# Shaping a minibinder for a transglycosylase SLT domain

The target is a transglycosylase SLT domain-containing protein from Rhodobacterales.

Target sequence: MPFAQNFNAMSLDFHGANSFIEKNRLEASQSGGMSAELYALRERLLTIPPQVQEELLPSRFYDYALTVANRYDIPSQIFFNLITTESNWNPVVTSSRGAIGLTQLMPQTAVELGVNPWNAQQNIEGGARYLRQQKDQFGTWSLALAAYNAGPGAVSKYGGIPPYKETEAYVQKILGH

Starting binder: MRDRAGMTEEEMEDDLEDLGRNLVGADQMRNLPNAPPQFAALYRMLRRRYRARRRALERARRR

The predicted pose of the binder on its target:
């Protein structure tokens, strides 16, 4: 059965997770289709093996991360520092909040990007594309990194870097301050 | 990724919204054809955190 993605702009109801999920499933069933991003993720899962253990050689990730940073016009030191900060270059780490892999992509972010976050190369590419989206939206690397760590909604809500010690430290660490 | 410690009611509301969005994402992932079992495990972990945060928010509002 096809599913609608969360980005269908439905407002979240905090009184029930099951109710929220059921509403999204019903809307997807009535719409008759799967979003382009969710379809892309489906196709990547069907065609790309989830064998991240074979990709534990750091030099392979460094070369691809450089390529991807250049592709998205991200200063390579910023992107390398981001990966180091998020996962210390471990492609199989999962946080207690559900962030996945080298760039610690959250599940909904990965769905919206159309990448398999358990695939190291897709995780790197997805993380770079997401950071680029934040830079384009907020205009500076400082705010983009804050949005990456705390979510773009928090940056918008506070009109800048949210007053979270964790996020302030994250931005300073990656920018090399 | 770091968890927030020492949450206000507003922070709990923001966290619950974020957990809900990612719970929907994990649910979509686990229902894809040939989805690895890690997707279902991730969904169950996020569901537990969502329920725990919702109960904490309900208790905070009952002062």
């Amino acid at each position: 059965m096809p599913f609608a993605q969360n980005f269908n702009a439905m407002s979240l109801d905090f009184h029930g997770a099951n109710s929220f999920i059921e509403k999204n499933r019903l809307e997807a069933s009535q719409s008759g289709g799967m979003s382009a991003e969710l379809y892309a993720l489906r196709e990547r899962l069907l065609t790309i093996p989830p064998q991240v253990q074979e990709e534990l050689l750091p030099s392979r990730f460094y070369d691809y991360a450089l390529t991807v940073a250049n592709r998205y016009d991200i200063p390579s030191q910023i992107f390398f520092n981001l990966i180091t900060t998020e996962s210390n270059w471990n492609p199989v780490v999962t946080s207690s909040r559900g962030a996945i892999g080298l760039t610690q992509l959250m599940p909904q972010t990965a769905v919206e990007l159309g990448v398999n976050p358990w695939n190291a190369q897709q995780n790197i590419e997805g993380g770079a594309r997401y950071l680029r989206q934040q830079k384009d939206q907020f205009g500076t690397w400082s705010l983009a990194l804050a949005a990456y760590n705390a979510g773009p909604g928090a940056v918008s809500k506070y009109g800048g870097i949210p007053p979270y010690k964790e996020t302030e430290a994250y931005v300073q660490k990656i920018l090399g301050h | 990724m770091r968890d927030r410690a020492g949450m206000t009611e507003e922070e709990m509301e923001d966290d619950l919204e974020d957990l809900g969005r990612n719970l929907v994402g994990a649910d979509q992932m686990r229902n894809l054809p040939n989805a690895p079992p890690q997707f279902a495990a991730l969904y169950r972990m996020l569901r537990r955190r969502y329920r725990a945060r919702r109960r904490a928010l309900e208790r905070a509002r009952r002062r």

All structures and binding effects here are computed rather than measured, and may be mistaken.

## The binder helices and the target loop at Ser95 to Arg97

Q: The starting binder is the first template. What does E13L+D27R+R54L do to it?

A: Predicted binding is reduced, so the template stays. Binder Glu13 and Asp27 in helix 1 and Arg54 in helix 2 have no lasting target contacts, and the variant cannot be placed reliably. The contacts do not explain the loss.

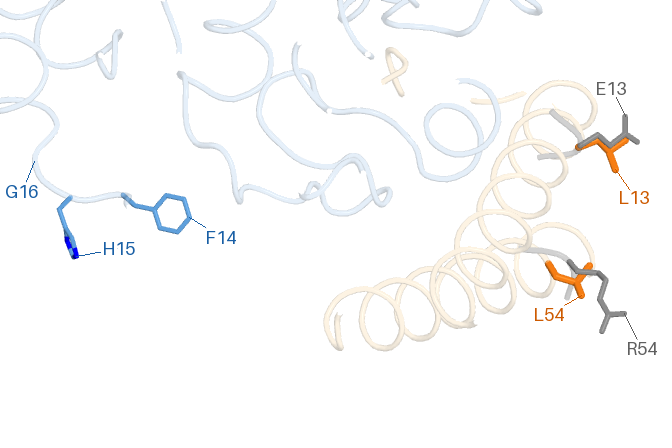
R54L and E13L near target Phe14, His15 and Gly16, with old side chains gray, new ones orange and target residues blue. These views use one predicted model apiece and draw its polar contacts as dashes; the text counts only contacts that most of the models share.

Q: How does R49Q, in helix 2, fare?

A: Predicted binding is about unchanged, and the template stays. Binder Arg49 sits near the like charge of target Arg97, whereas neutral glutamine hydrogen-bonds to the target's Ser96 backbone. However, the binder shifts and brings its Arg53 near Arg97, perhaps trading one repulsion for another.

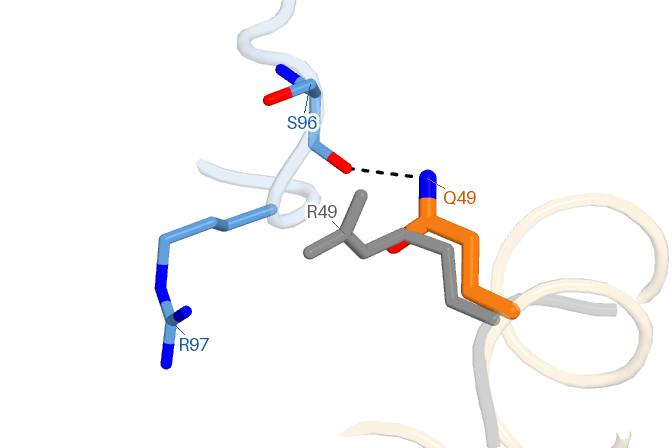
R49Q beside target Ser96 and Arg97, with the old binder laid onto the new pose.

Q: What comes of G25A+M45Q+R53S?

A: This design is predicted to bind better and becomes the template. In helix 1, binder Ala25 rests against target Pro107 and Gln108, replacing glycine's backbone hydrogen bond to Gln108. In helix 2, binder Gln45 hydrogen-bonds to the target's Ser95 backbone, where methionine lay against Ser96, while position 53 stays out of contact. A methyl group suits a proline ring and an amide suits exposed backbone, but the pose shifts and neither change is tested alone.

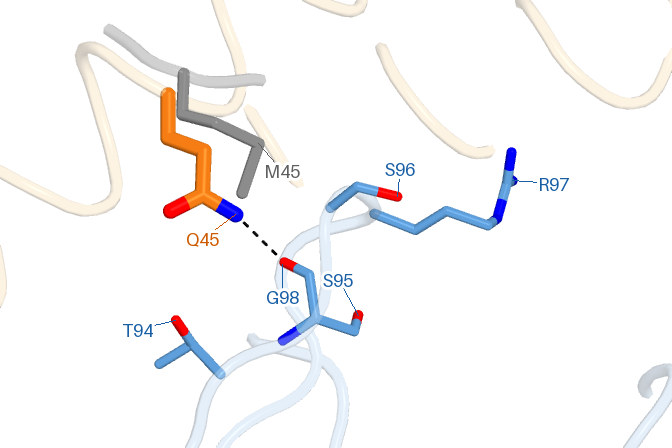
M45Q beside the target stretch from Thr94 to Gly98.

## Around target Pro107 and Trp118

Q: What happens with Q38M, in helix 2?

A: It is predicted to be harmful and is dropped. Binder Gln38 lies against target Trp118, and with methionine no dependable pose emerges. Methionine often suits aromatic rings, so the loss suggests that glutamine's polar amide matters here.

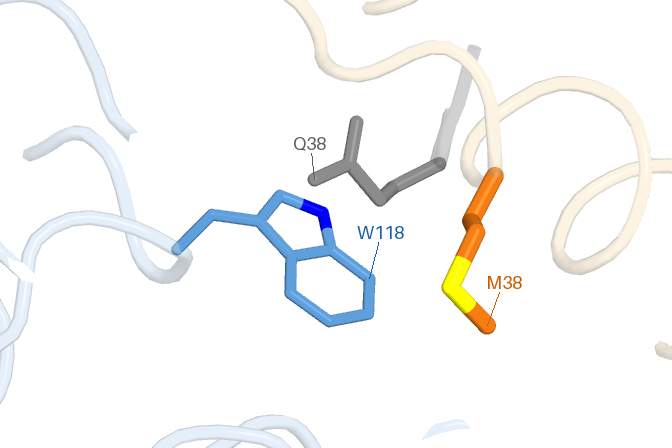
Q38M beside target Trp118, with the variant laid onto the earlier pose.

Q: How does D15Y+M29Y+R49E compare with the template?

A: It is predicted to bind far worse and is discarded. In the template, binder Asp15 forms a salt bridge with target Arg97, binder Arg49 lies against that same arginine, and binder Met29 meets target Pro107. The variant has no reliable placement. Losing the bridge or crowding the proline may outweigh any attraction from Glu49.

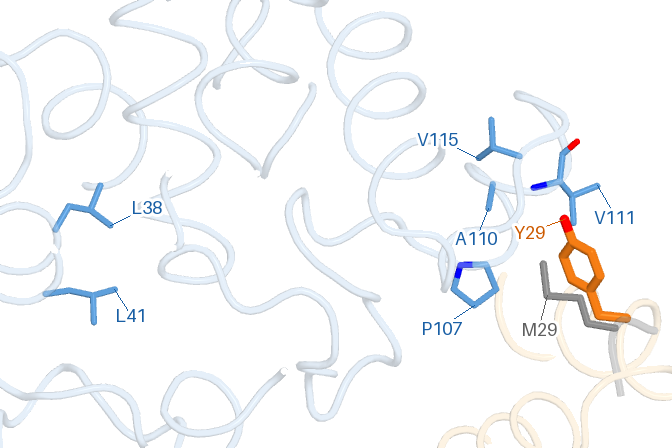
M29Y among target Leu38, Leu41, Pro107 and Val111.

Q: What is the effect of M12L, in helix 1?

A: Predicted binding is improved, and Leu12 joins the template. Neither side chain keeps a contact with the target, so direct contacts do not explain the gain. The pose shifts, which hints at an indirect effect on how the binder sits.

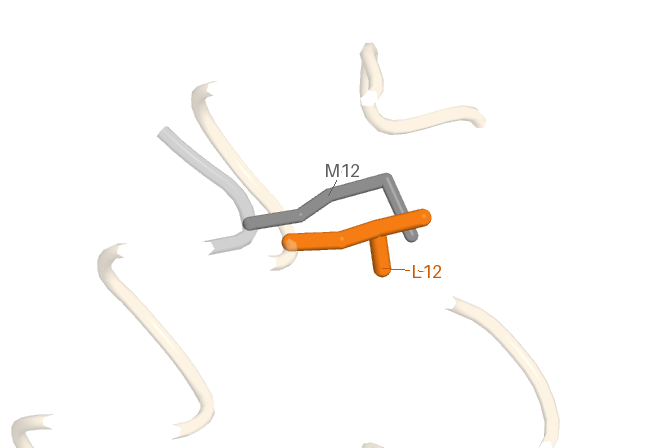
M12L on the binder, with no target residue close enough to draw.

Q: What follows from D27I+P33Q+N34V, in helix 1 and the loop after it?

A: Predicted binding is greatly reduced, and the template stays. In its present pose, binder Asp27 touches target Ile21 and pairs with target Arg25. Binder Pro33 rests on target Arg42, and binder Asn34 grazes target Leu45 and Leu46. The variant finds no convincing pose, possibly because it loses both a salt bridge and a proline that stiffens the loop.

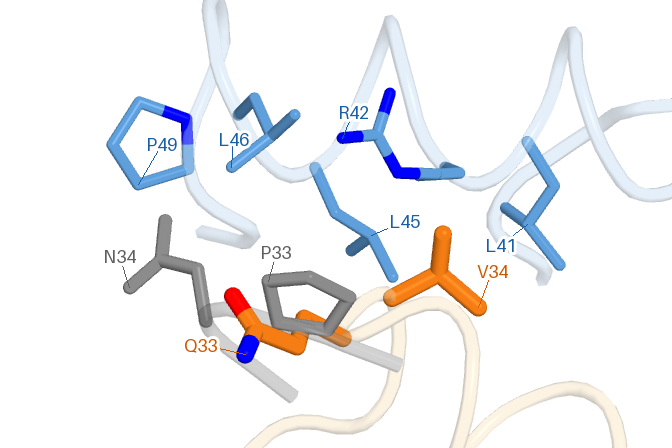
N34V and P33Q near target Arg42, Leu45 and Leu46, with the variant laid onto the earlier pose.

Q: How does N22I+L32V+R61W turn out?

A: The set is predicted to be very harmful and is dropped. Binder Asn22, in helix 1, lies against target Met106 and Pro107 and hydrogen-bonds to the Gln108 backbone, which an isoleucine side chain cannot do. Binder Leu32, in the loop, nestles among target Leu38, Leu41, Arg42 and Leu45, where valine may fall short. Binder Arg61 has no steady partner. With the new pose uncertain, the blame cannot be divided.

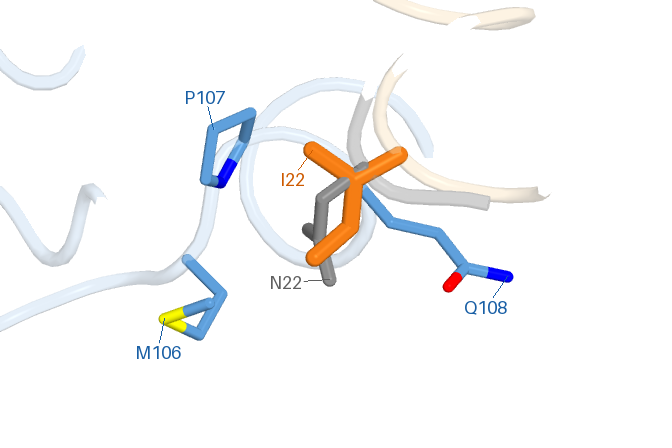
N22I beside target Met106, Pro107 and Gln108, with the variant laid onto the earlier pose.

Q: What does N22R+A25I+R51L bring?

A: This variant is predicted to bind far worse, so the template holds. Binder Asn22 and Ala25 fit against the target stretch from Met106 to Gln108, while binder Arg51 only brushes target His15, Ala17 and Asn18. No trustworthy pose remains. Two bulkier side chains could be prying helix 1 off the target.

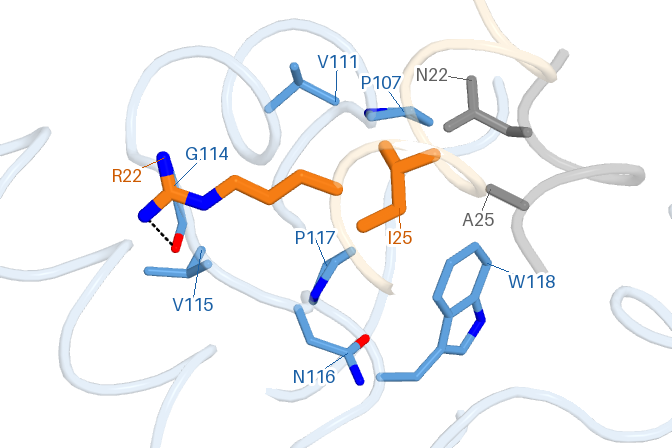
A25I and N22R with target Pro107, Val111, Pro117 and Trp118.

## Target Lys157 and the rim of the interface

Q: What does D14P do in helix 1?

A: Predicted binding is reduced, and the change is not kept. Binder Asp14 forms a salt bridge with target Lys157, whereas proline makes no lasting contact. As the pose shifts, binder Arg21 loses its hydrogen bond to target Gln108, and binder Leu42 leaves target Pro107. Proline lacks a backbone NH, so it may distort the helix as well as remove the charge.

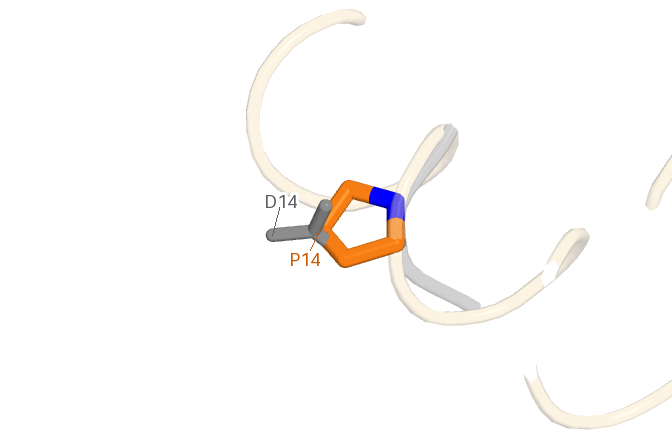
D14P with the old binder laid onto the new pose and no target residue close enough to draw.

Q: Where does E10M+Q38D+R51Y lead?

A: Predicted binding falls sharply, and the template stays. Binder Glu10 gives up its salt bridge with target Lys157, binder Gln38 its contact with target Trp118, and binder Arg51 its light touch around target Ala17. In the shifted pose, none of the replacements holds a contact. The first two losses seem the likelier causes.

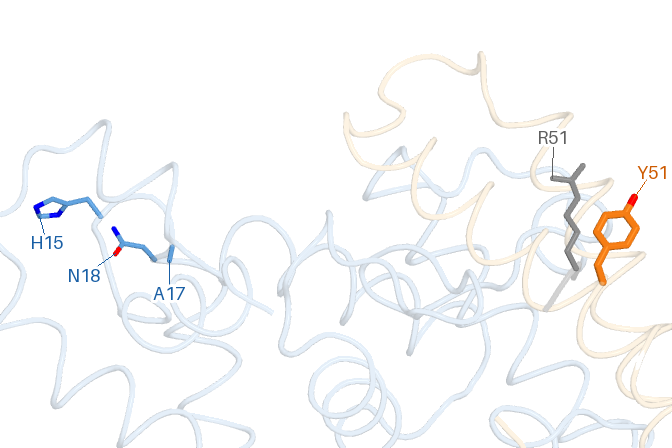
R51Y near target His15, Ala17 and Asn18.

## The center, from target Arg97 to Trp118

Q: How does A25M, in helix 1, fare?

A: It is predicted to be very harmful, so alanine stays. Binder Ala25 sits against target Pro107 and Gln108, and the methionine variant cannot be placed with confidence. This single change suggests that there is little room here, which also fits the round containing A25I.

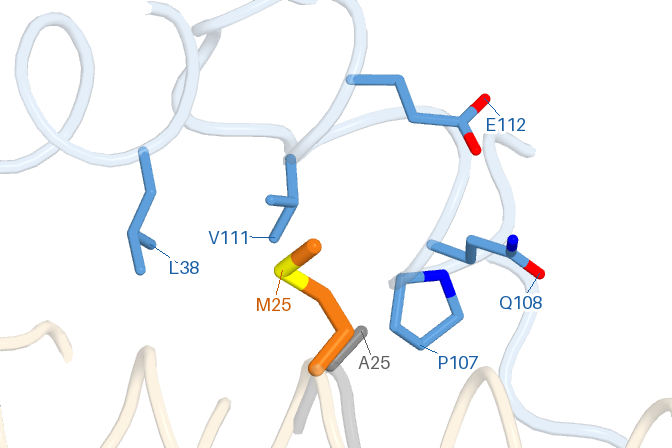
A25M near target Pro107, Gln108 and Val111, with the variant laid onto the earlier pose.

Q: What results from D18E+L19M+N22Q+F39N?

A: Predicted binding is improved, and all four changes enter the template. In helix 2, binder Asn39 hydrogen-bonds to target Trp118, where phenylalanine leaned on target Leu45 and Trp118. In helix 1, binder Gln22 keeps the contact with target Met106 and the bond to the Gln108 backbone, but leaves Pro107. Binder Glu18 only grazes target Arg97 and Met106, giving up aspartate's salt bridge, and binder Met19 brushes Arg97 as leucine did.

The pose shifts, costing binder Arg21 its bond to target Gln108 and binder Leu42 its contact with target Pro107. The new bond to tryptophan may help, but with so many losses the contacts do not clearly explain the gain.

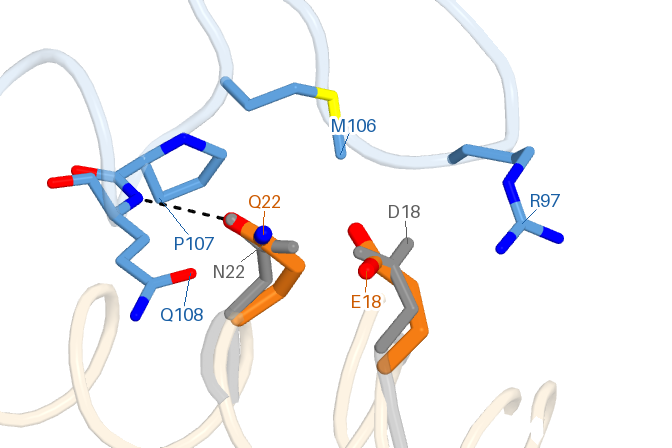
N22Q and D18E beside target Arg97, Met106, Pro107 and Gln108.

Q: What happens with M19L+A25G+Q38E?

A: The design is predicted to bind far worse and is set aside. In the template, binder Met19 skims target Arg97, binder Ala25 meets target Pro107 and Gln108, and binder Gln38 meets target Trp118. The variant's placement is uncertain. Glycine removes a packing methyl and tends to loosen helices, while glutamate puts a charge beside an aromatic ring, so either could contribute.

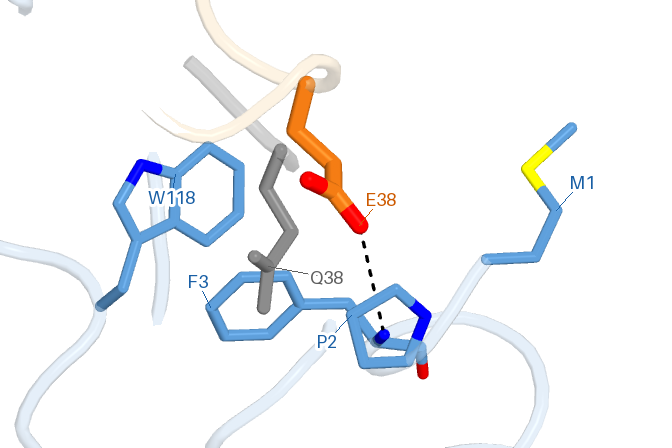
Q38E with target Met1, Pro2, Phe3 and Trp118.

Q: How does G6D+R49Q+R51E compare?

A: The set is predicted to be helpful and gives the new template. Binder Gln49 lightly touches target Ser96, no longer pressing a positive charge against target Arg97. Binder positions 6, in the opening loop, and 51, in helix 2, have no steady contacts before or after. Elsewhere, binder Leu42 trades target Ile100 for Pro107 and Trp118, and binder Arg4 approaches target Arg97. A less positive binder may suit this surface, but R49Q alone makes little difference on the starting template, so it cannot simply take the credit.

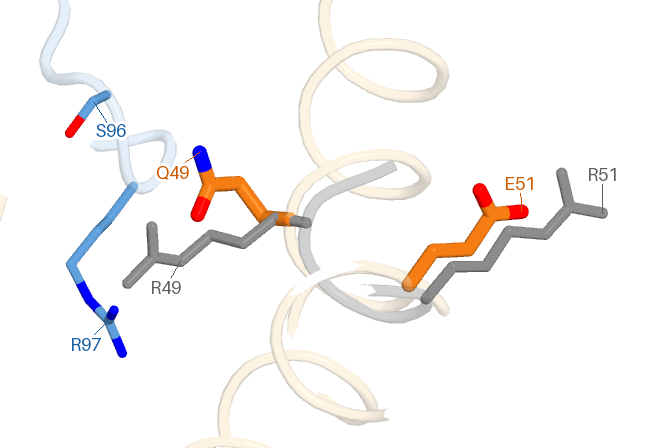
R49Q and R51E with target Ser96 and Arg97.

Q: What is the effect of D14N+M29E+L46E?

A: Predicted binding is greatly reduced, and nothing is carried forward. In helix 1, binder Asp14 just reaches target Lys157, and binder Met29 covers target Pro107, Val111 and Pro117. In helix 2, binder Leu46 skims target Arg97, Gly98 and Pro107. The variant has no dependable pose. Burying a carboxylate against nonpolar residues is costly, making M29E a plausible cause, though it is not isolated.

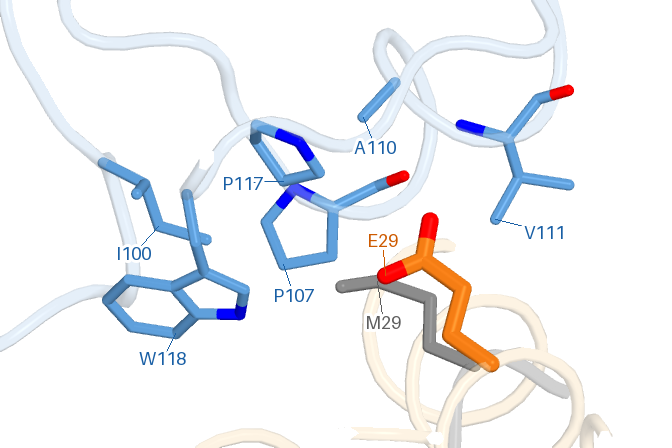
M29E among target Pro107, Val111 and Pro117, with the variant laid onto the earlier pose.

## Helix 2 and the target backbone at Ser95 and Ser96

Q: What comes of Q28I+P36F+Q45N?

A: Predicted binding is essentially unchanged, and the template stays. Binder Ile28, in helix 1, swaps a faint contact with target Val111 for packing against Leu38 and Tyr39. Binder Phe36, in the loop, swaps one with target Trp118 for Gln53 and Asn116. The shorter binder Asn45 bonds to the target backbone at Ser96 but no longer at Ser95. In the shifted pose, binder Glu18 pairs with target Arg97, and binder Leu23 meets target Ala17 and Ile21. Added contacts need not mean better predicted binding.

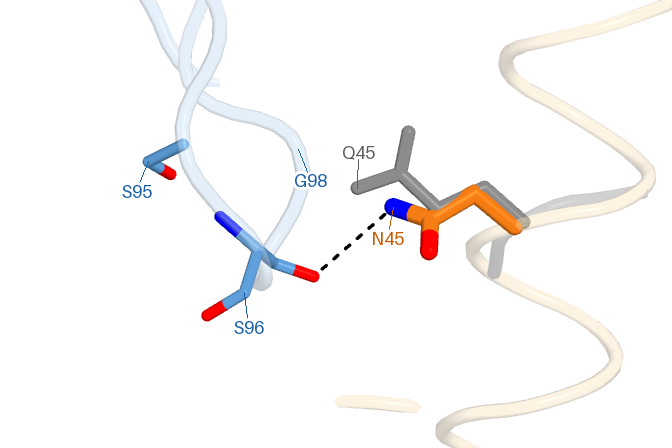
Q45N beside target Ser95, Ser96 and Gly98, with the old binder laid onto the new pose.

Q: How does R21H+Q28R+P36K+Q45R turn out?

A: It is predicted to bind far worse and is dropped. Binder His21 still lies against target Gln108 and binder Arg28 still grazes target Val111, but binder Lys36 loses proline's light touch on target Trp118. Binder Arg45 bonds to target Thr94 and rests on Ser96, giving up glutamine's bonds to the Ser95 and Ser96 backbone. That loss, or the added positive charge, may outweigh a salt bridge gained between binder Asp14 and target Lys157.

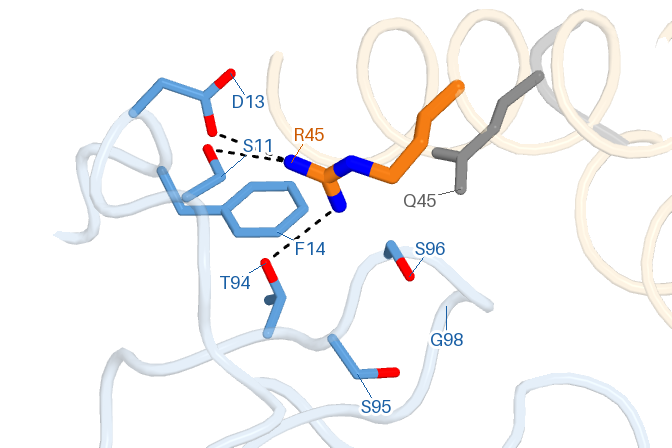
Q45R near target Thr94, Ser95, Ser96 and Gly98.

Q: What does L42I+Q45L+L46Y do in helix 2?

A: The combination is predicted to be very harmful, and the template stays. Binder Leu42 fits against target Gly98, Pro107 and Trp118, binder Gln45 bonds to the target backbone, and binder Leu46 brushes target Arg97, Gly98 and Pro107. No reliable pose is found for the variant. Leucine cannot replace glutamine's side-chain hydrogen bonds, and a differently branched isoleucine or a bulky tyrosine may spoil the fit.

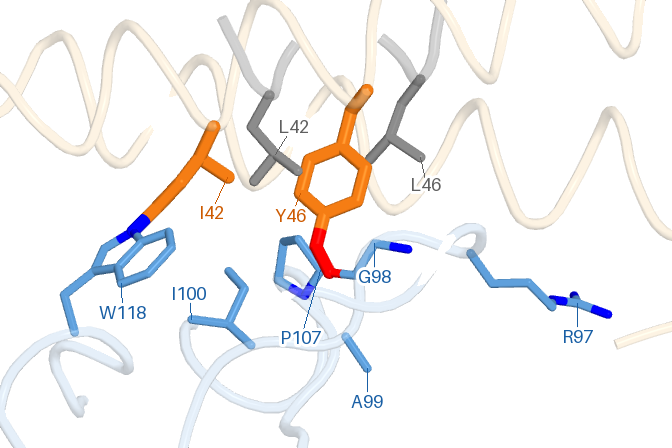
L42I and L46Y near target Arg97, Gly98, Pro107 and Trp118.

## What this target wants

The best design overall carries G6D+M12L+D18E+L19M+N22Q+G25A+F39N+M45Q+R49Q+R51E+R53S. It is predicted to bind far better than the start, and its interface is modelled with confidence.

Final binder: MRDRADMTEEELEDDLEEMGRQLVAADQMRNLPNAPPQNAALYRQLRRQYEASRRALERARRR

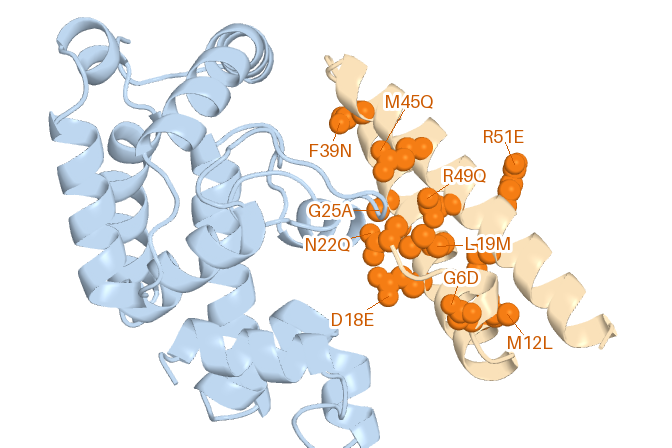
The whole final complex, with the target pale blue, the binder pale orange and side chains that differ from the start as orange spheres.

The predictions favor a close nonpolar fit around target Pro107. Binder position 25 appears to need a small side chain such as alanine. Binder Met29 covers target Pro107, Val111 and Pro117, and binder Leu42 sits among target Gly98, Pro107 and Trp118.

Around that patch, they favor neutral amides. Binder Gln22 bonds to the target backbone at Gln108, and binder Gln45 does so at Ser95 and Ser96. Binder Gln38 lies against target Trp118 while binder Asn39 hydrogen-bonds to it. Farther out, acidic side chains meet the target's positive charges, with binder Glu10 pairing with target Lys157 and binder Asp15 with target Arg97.

The clearest things to avoid come from single changes in the binder: methionine at 25 or 38, and proline at 14. Less certainly, because the changes come in groups, the predictions also disfavor acids at 38, tyrosine or glutamate at 29, and arginine or a branched nonpolar side chain in place of the amides at 22 and 45.